The target is a putative addiction module antidote protein from Alphaproteobacteria.

Target sequence: MTIELTRFDAATYLTQPEDQAQLLAAAVESGDPHIVAKAIGIVARAHGMTELARETGMKRQQLYRALGPDGNPTLETMLKVLPALGLRMRIEAAA

Starting nanobody, numbered sequentially along the chain: EVQLVESGGGVVQPGGSLRLSCVASRIISGLEFMAWYRQTPGNQRDWLATIVGTDGKSYADSVKGRFTVSRDNAKNTVYLQMNSLRPEDTALYYCRDLLHDYWGQGTLVTVSS

Co-folded model of the target and the binder:
Amino acid sequence: MTIELTRFDAATYLTQPEDQAQLLAAAVESGDPHIVAKAIGIVARAHGMTELARETGMKRQQLYRALGPDGNPTLETMLKVLPALGLRMRIEAAA
Amino acid sequence: EVQLVESGGGVVQPGGSLRLSCVASRIISGLEFMAWYRQTPGNQRDWLATIVGTDGKSYADSVKGRFTVSRDNAKNTVYLQMNSLRPEDTALYYCRDLLHDYWGQGTLVTVSS
């Protein structure tokens, strides 16, 4: 049951690349691939799912499934999707 | 499981200020993507403000300029500073974890003379 006055989509408020990167980092820290999928999905919806599908060459349904609430995106999916969103993956030593 | 607890509600006169707090019951990776909502009786919850990270802040037009969202990572707490309060700001105020879809139980704010 949705508890909102109007349609709410968190993607609407996630417009800055720095904020998007912080969200993804937090999701990765959770260790839960479904949280990671949700975070990427929020960023992807801010970009536009139809546009993302065109840019990555993936079917919209494939993206929706991979980045949906029950998704577990493959490494291949992440490597295709993140650059199309204007983000890049970096590995750094744990502090 | 993370639980969210709002506090800081109370009764205040029009034009007054209140600071609401939202704290997580335990630290997992901080409160990275949080929002504040409010609800009046018989109505759906209205979005008010969102904070992501330290500086990513957005506000509904109805509260822009009067409310400020902020975060203290050391305390794992998100705040809503409410200034220039009006009787129409009377509501039950909730925080929400937008990444994990957790809600708090709410804190009541009453603005009346």
């Amino acid at each position: 049951m949705t508890i909102e006055l109007t349609r709410f989509d968190a993607a609407t408020y996630l417009t800055q690349p720095e904020d998007q990167a912080q969200l993804l980092a937090a999701a990765v820290e959770s260790g839960d691939p479904h949280i990671v999928a949700k975070a990427i999905g929020i960023v992807a919806r801010a970009h536009g799912m139809t546009e993302l599908a065109r840019e990555t060459g993936m079917k919209r349904q494939q993206l929706y499934r991979a980045l949906g609430p029950d998704g577990n995106p493959t490494l291949e999916t992440m490597l295709k999707v993140l650059p199309a969103l204007g983000l890049r993956m970096r590995i750094e030593a744990a502090a | 499981e993370v639980q969210l607890v709002e506090s800081g509600g109370g009764v205040v006169q029009p034009g007054g200020s209140l600071r609401l707090s939202c704290v997580a019951s335990r630290i997992i990776s901080g409160l990275e993507f949080m929002a504040w909502y409010r609800q009046t009786p018989g109505n759906q919850r209205d979005w008010l403000a969102t904070i992501v990270g330290t500086d990513g802040k957005s506000y509904a037009d109805s509260v822009k300029g009067r409310f400020t969202v902020s975060r203290d990572n050391a305390k794992n707490t998100v705040y809503l500073q409410m200034n220039s309060l009006r009787p129409e700001d009377t509501a039950l105020y909730y925080c929400r974890d937008l990444l994990h879809d957790y809600w708090g139980q709410g804190t009541l704010v009453t603005v009346s003379s």

All structures and binding effects here are computed rather than measured, and they may be mistaken.

## Design 1: D101E

In the nanobody's CDR3, D101 forms a salt bridge with target K38. From what the model says, D101E likely diminishes binding. The variant has no reliable pose. Glutamate keeps the charge but adds a methylene, so reach may matter here.

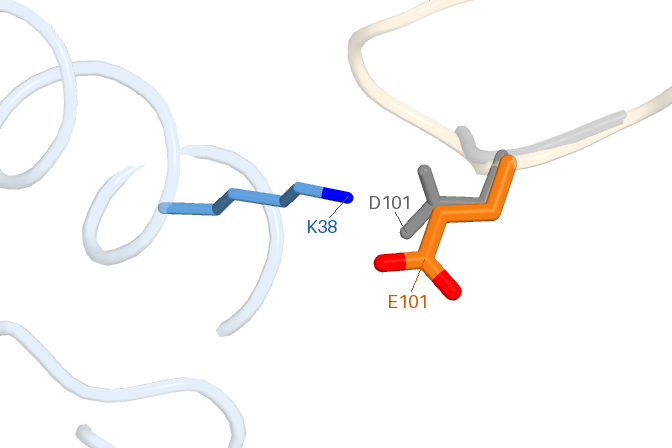
D101E on the earlier pose beside target K38, with the old side chain gray, the new one orange and target residues blue. Only one of the repeated predictions is pictured each time, with dashes for its possible hydrogen bonds; a bond that most other predictions lack is treated as absent in the text.

## Design 2: S29Y

S29, in CDR1, only grazes target A26 and E29. Replacing it with tyrosine seems not to matter for predicted binding, and the serine stays. The model cannot place this variant with confidence, so the ring's contacts are unknown.

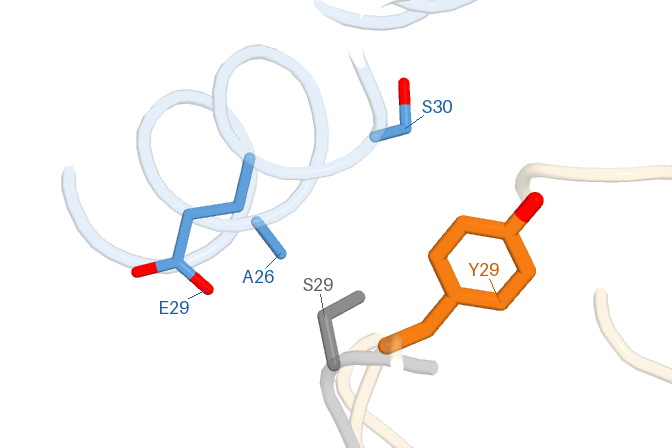
S29Y with target A26, E29 and S30.

## Design 3: F33R

F33, also in CDR1, rests against target A10, L23 and I42. Predicted binding by the F33R variant trails that of the best design so far. No dependable pose emerges, but a charged group is probably a poor partner for these nonpolar side chains.

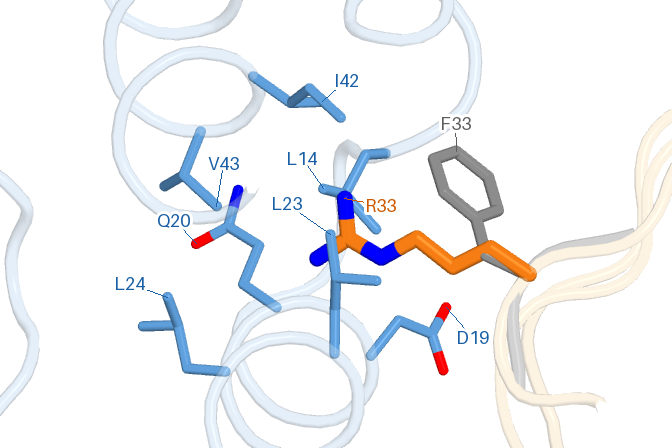
F33R on the earlier pose, with target residues including L14, D19, L23 and I42.

## Design 4: R96K

R96, in CDR3, brushes target F8. The R96K replacement is predicted to be neutral for affinity and is not kept. Lysine makes no lasting contact with the target, and arginine apparently had little to lose.

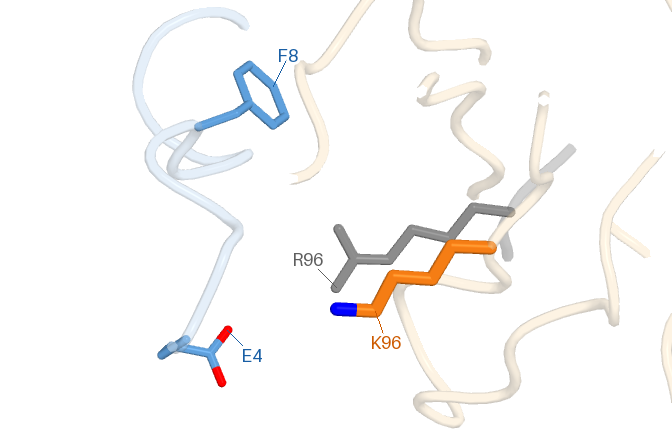
R96K with target E4 and F8.

## Design 5: F33D

Aspartate now replaces the nanobody's F33, the ring that meets target A10, L23 and I42. In simulations, the F33D variant is predicted to bind less favorably than the best design so far. Its pose is uncertain. A short carboxylate would cover little of this greasy patch and be costly to take out of water.

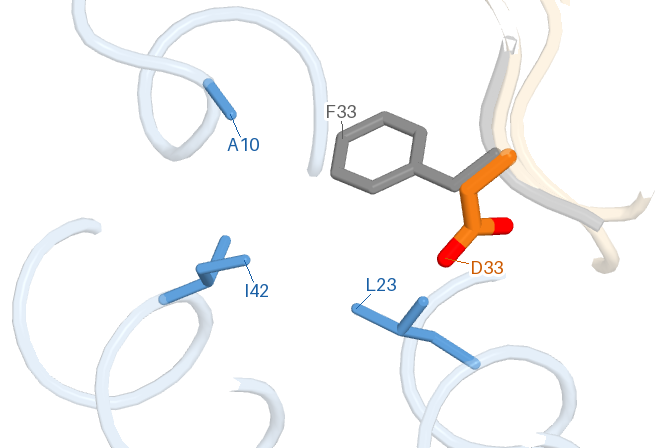
F33D on the earlier pose, with target A10, L23 and I42.

## Design 6: F33A

Alanine trims the same ring, which touches target A10, L23 and I42, down to a methyl group. According to the model, F33A likely weakens binding. Again the pose is unresolved. Since alanine carries no charge, the result suggests that the patch also needs bulk.

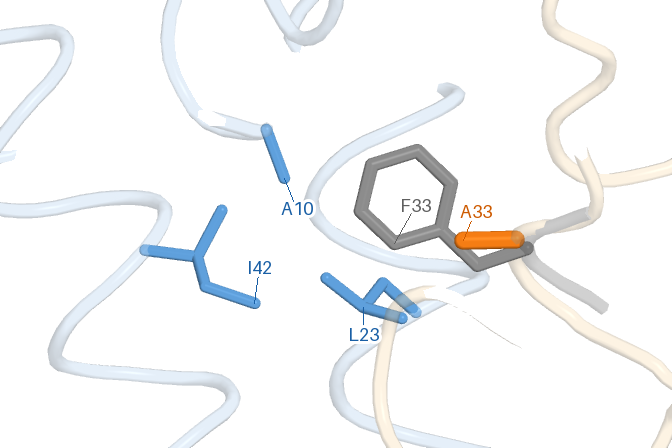
F33A on the earlier pose, with target A10, L23 and I42.

## Design 7: F33Y

Tyrosine adds a hydroxyl to the F33 ring that lies against target A10, L23 and I42. The replacement seems to help predicted binding greatly, and this becomes the best design so far.

The pose shifts, and Y33 packs against target F8, A10 and I42. Nanobody T54 gains a hydrogen bond to target D19, S58 reaches target F8, and E32 moves from target A26 to Q22. Nanobody W47 and L98 lose touch with F8. Tyrosine preserves the aromatic bulk that the other replacements removed, and the gain may come from the resettled interface as a whole.

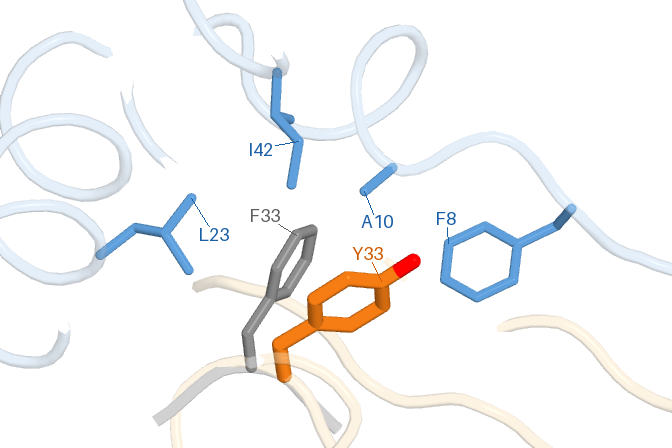
F33Y with target F8, A10, L23 and I42.

## Design 8: G53S

G53, in CDR2, makes only glancing contact with target L14 and D19. Predicted binding by the G53S variant falls far behind that of the best design so far. There is no trustworthy pose to explain why. In this version of the nanobody, the loop may need glycine's small size or backbone freedom.

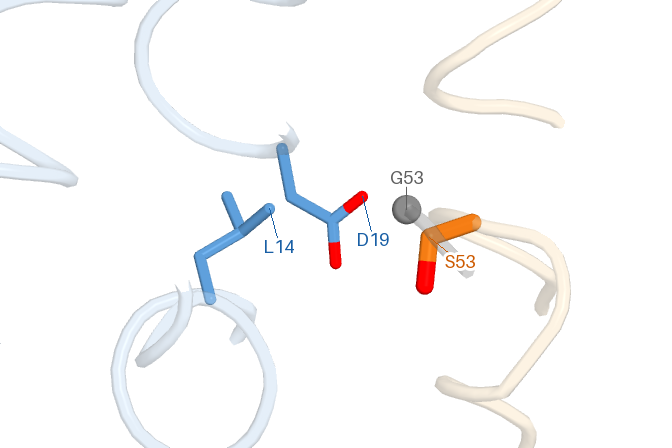
G53S on the earlier pose, with target L14 and D19.

## Design 9: E32P

E32, in CDR1, leans on target Q22 and L23. The E32P replacement is predicted to enhance affinity, and it is carried forward.

Proline keeps both contacts and adds target A26. Nearby, the backbones of nanobody I28 and S29 gain hydrogen bonds to target E29 and Q22, respectively. Proline restricts the backbone, so it may hold the loop in a useful shape while offering a small nonpolar surface to the target helix.

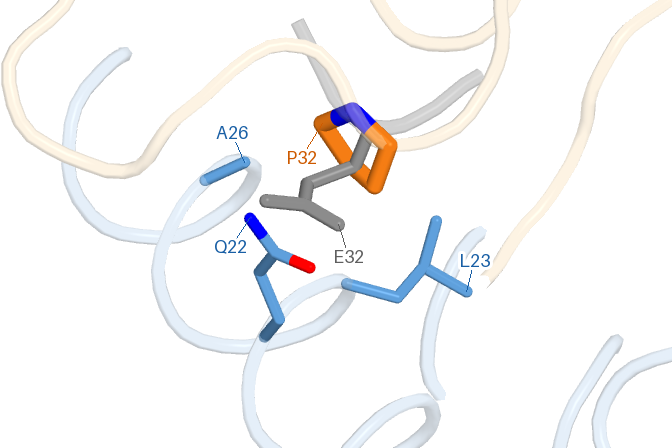
E32P with target Q22, L23 and A26.

## Design 10: R96Y

In the current pose, nanobody R96 has no persistent target contact. In simulations, the R96Y variant is expected to bind about as favorably as the best design so far, so arginine stays. Tyrosine finds no partner either. A salt bridge appears between nanobody D101 and target K38, without an evident net benefit.

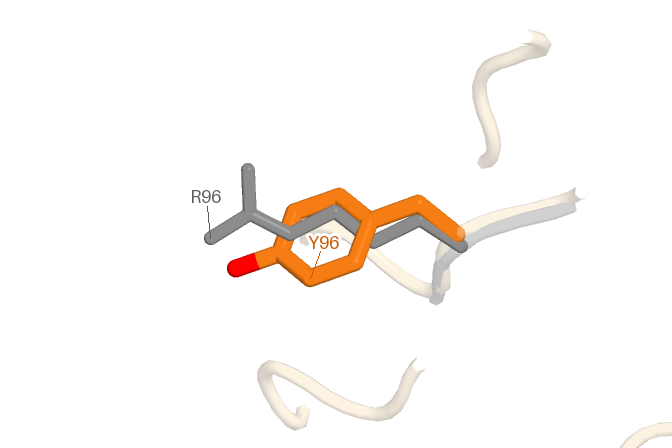
R96Y, with no target residue near enough to be drawn.

## Design 11: G53S, D55G and L98I

In CDR2, G53 skims target L14 and D19, while D55 has no stable contact. In CDR3, the L98 backbone hydrogen-bonds to target K38. From what the model says, replacing all three likely enhances binding, and the set is kept.

The pose shifts. S53 hydrogen-bonds to target D19 through both backbone and side chain and packs against Q22. G55 stays clear of the target, while I98 keeps the K38 bond and adds contact with F8. Nanobody Y33 gains target Y13 and L14, plus a hydrogen bond to the A10 backbone. The bonds from nanobody I28 and S29 disappear, as does the contact of S29 with target A25.

No single replacement can take the credit. G53S alone was strongly unfavorable in design 8, so its effect appears to depend on its surroundings, which now include P32, G55 and I98.

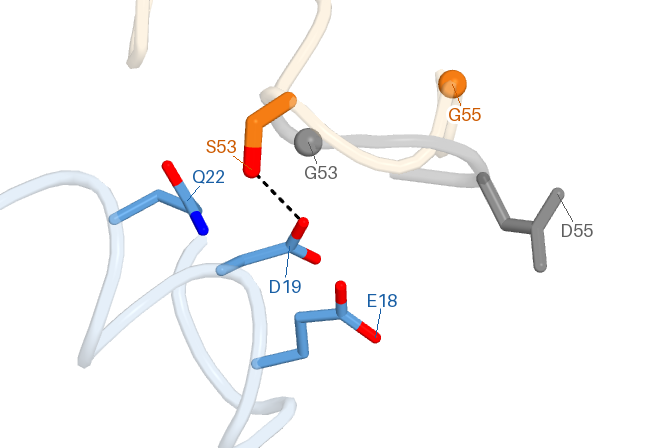
G53S and D55G, with the old nanobody laid onto the new pose, beside target E18, D19 and Q22.

## Design 12: I98Y

Nanobody I98 touches target F8 and bonds to K38 through its backbone. Tyrosine here seems to hurt predicted binding. Y98 retains both interactions, but nanobody Y33 loses target F8, Y13 and L23. The larger ring may disturb the seating of Y33, a reminder that a replacement can keep its own contacts while costing others.

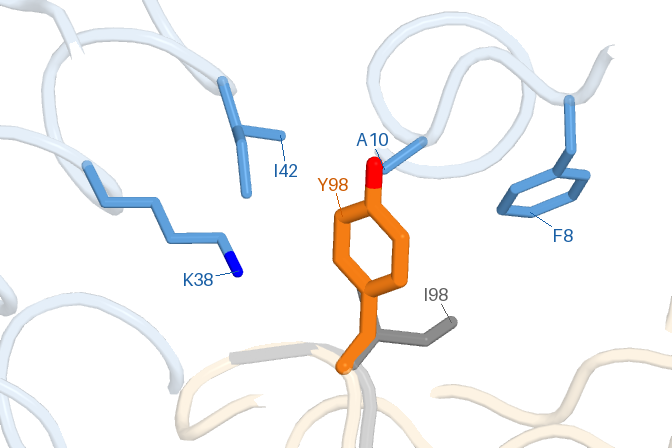
I98Y with target F8, A10, K38 and I42.

## Design 13: P32K, Y33F and S58N

Nanobody P32 touches target L23 and A26, and S58 touches Y13. Y33 spans target F8, A10, Y13, L14 and L23 and bonds to the A10 backbone. Predicted binding by the triple variant trails far behind that of the best design so far.

K32 turns to target Q22 and hydrogen-bonds to it, while N58 stays on Y13. F33 lies against target L14, D19, Q22 and L23, with no hydroxyl to bond to A10. Nanobody V52 gains target L14, but R45 loses a backbone bond to target T6. Displacement of the ring is a plausible cause, though the three effects cannot be separated.

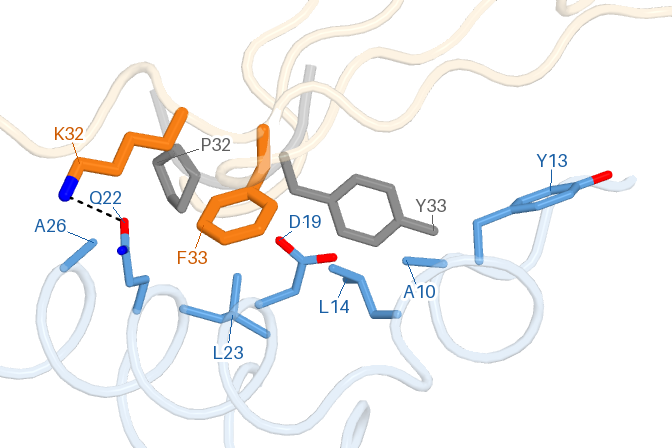
Y33F and P32K, with target residues including A10, Q22, L23 and A26.

## Design 14: T54E

T54, in CDR2, packs against target E18 and D19, bonding to D19 through both backbone and side chain. The T54E replacement is predicted to reduce affinity.

E54 holds no steady contact. Nanobody S53 loses target Q22 and its backbone bond to D19, and Y33 loses target Y13, although H100 gains target I35. Repulsion from the two acidic target residues probably pushes the loop away.

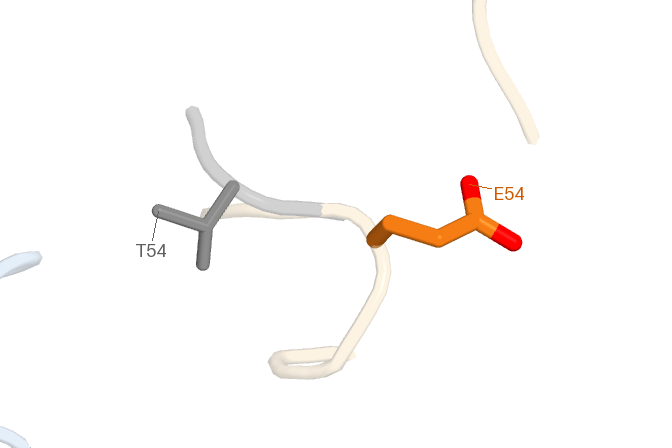
T54E, with the old nanobody laid onto the new pose and no target residue near enough to be drawn.

## Design 15: Y33R

Arginine replaces nanobody Y33, which bonds to the target A10 backbone and contacts F8, A10, Y13, L14 and L23. In simulations, this variant is predicted to bind far less favorably than the best design so far. Its placement is unreliable, but as in design 3, a flexible, charged chain seems a poor substitute for a ring on this surface.

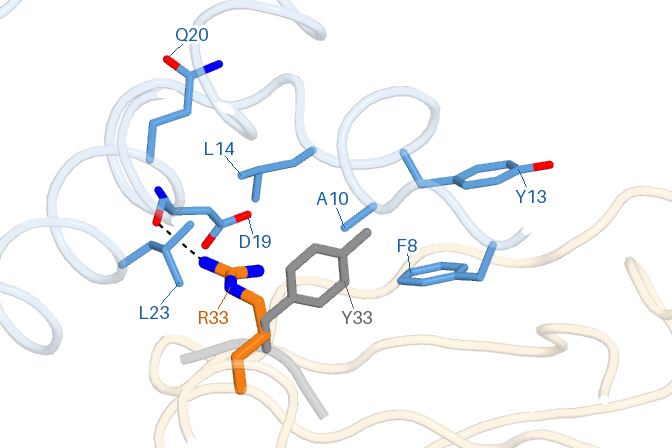
Y33R, with target residues including F8, A10, Y13, L14 and L23.

## Design 16: T54R

Arginine next replaces nanobody T54, which sits against target E18 and D19 and bonds twice to D19. According to the model, T54R likely has no effect on binding, and threonine stays.

R54 keeps the packing and the backbone bond. The side-chain bond goes, along with the backbone bond from nanobody S53 to D19. Attraction to the acidic pair may offset these losses, though no salt bridge is seen.

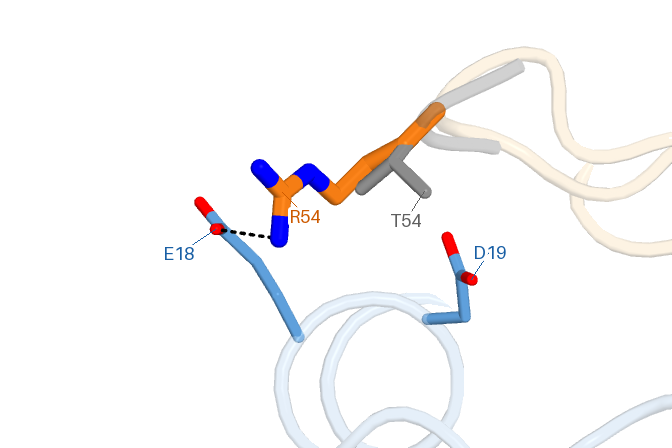
T54R with target E18 and D19.

## Design 17: P32E, Y33F and L99G

Nanobody P32 meets target L23 and A26, and Y33 covers the patch around target A10. L99, in CDR3, contacts target L23, A26, A27, I35 and A39, and its backbone bonds to K38. Together, the three replacements seem to hurt predicted binding severely.

The nanobody docks differently. G99 scarcely reaches target I42, while F33 moves onto L23, I35, K38, A39 and I42, much of leucine's former site. E32 forms a salt bridge with target K38. Removing leucine may leave a gap that invites this rearrangement, but no variant tests L99G alone.

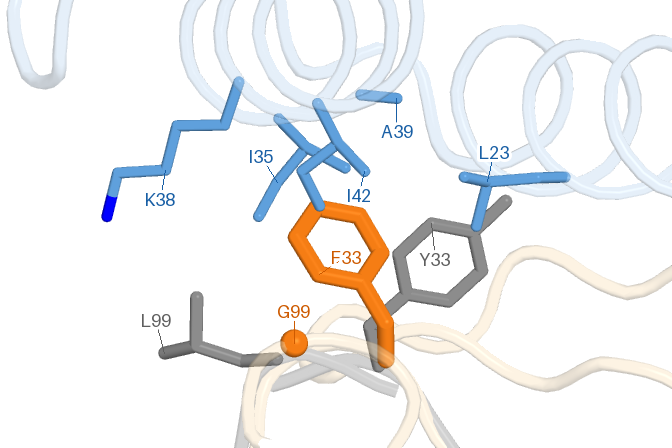
Y33F and L99G, with the old nanobody laid onto the new pose, beside target L23, I35, K38, A39 and I42.

## Design 18: P32I

Isoleucine replaces nanobody P32, which rests on target L23 and A26. Predicted binding by the P32I variant is far below that of the best design so far.

I32 touches only A26, and nanobody S53 loses target Q22 and its backbone bond to D19. Proline and isoleucine are both nonpolar, so proline's advantage probably lies in its compact shape or its constraint on the loop.

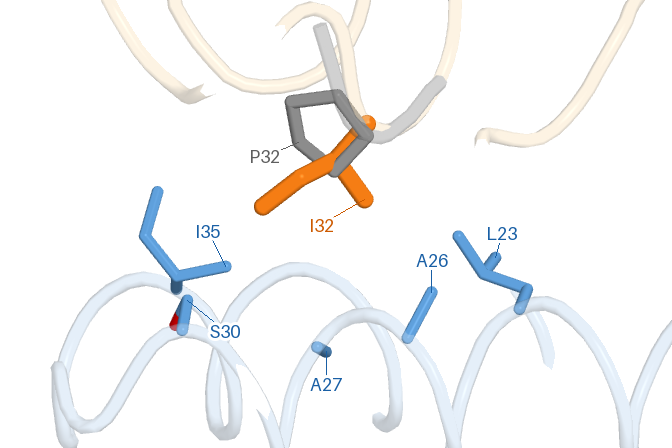
P32I, with the old nanobody laid onto the new pose, beside target residues including L23 and A26.

## Design 19: S58L

S58, in CDR2, lies against target Y13. The S58L replacement is predicted to reduce affinity sharply. L58 still touches Y13, but nanobody Y33 and W47 both lose it. The bulkier side chain may keep the target's ring from settling against these two aromatic partners.

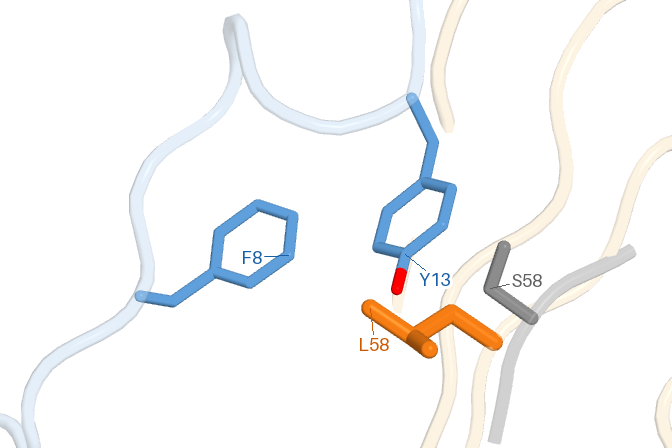
S58L with target F8 and Y13.

## What this target wants

The best design overall is design 11, which carries E32P, F33Y, G53S, D55G and L98I. It is predicted to bind far better than the starting nanobody, with moderate confidence in the modelled interface.

Final sequence: EVQLVESGGGVVQPGGSLRLSCVASRIISGLPYMAWYRQTPGNQRDWLATIVSTGGKSYADSVKGRFTVSRDNAKNTVYLQMNSLRPEDTALYYCRDILHDYWGQGTLVTVSS

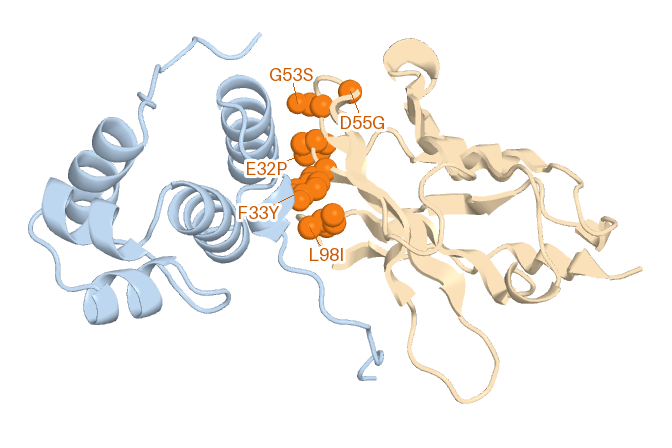
The final complex, with the target pale blue, the nanobody pale orange and the side chains that differ from the start as orange spheres.

The predictions favor tyrosine at nanobody position 33, covering target F8, A10, Y13, L14 and L23 and bonding to the A10 backbone. Beside it, they favor a compact proline at 32. In CDR2, small hydroxyl side chains at 53 and 54 suit target D19, although S53 is favored only in combination with other replacements and arginine is tolerated at 54.

The model also places aliphatic side chains at 98 and 99, against target F8 and the nonpolar patch around L23 and I35, with both backbones bonding to K38. Nanobody framework residues 44 to 47, helped by Y37 and W103, hold target I3 to T6, partly through backbone hydrogen bonds. No replacement probes these framework contacts.

The predictions argue against charged or tiny residues at nanobody position 33, isoleucine at 32, glutamate at 54 or 101, and added bulk such as leucine at 58 or tyrosine at 98. The replacements tried at 29 and 96 make little predicted difference.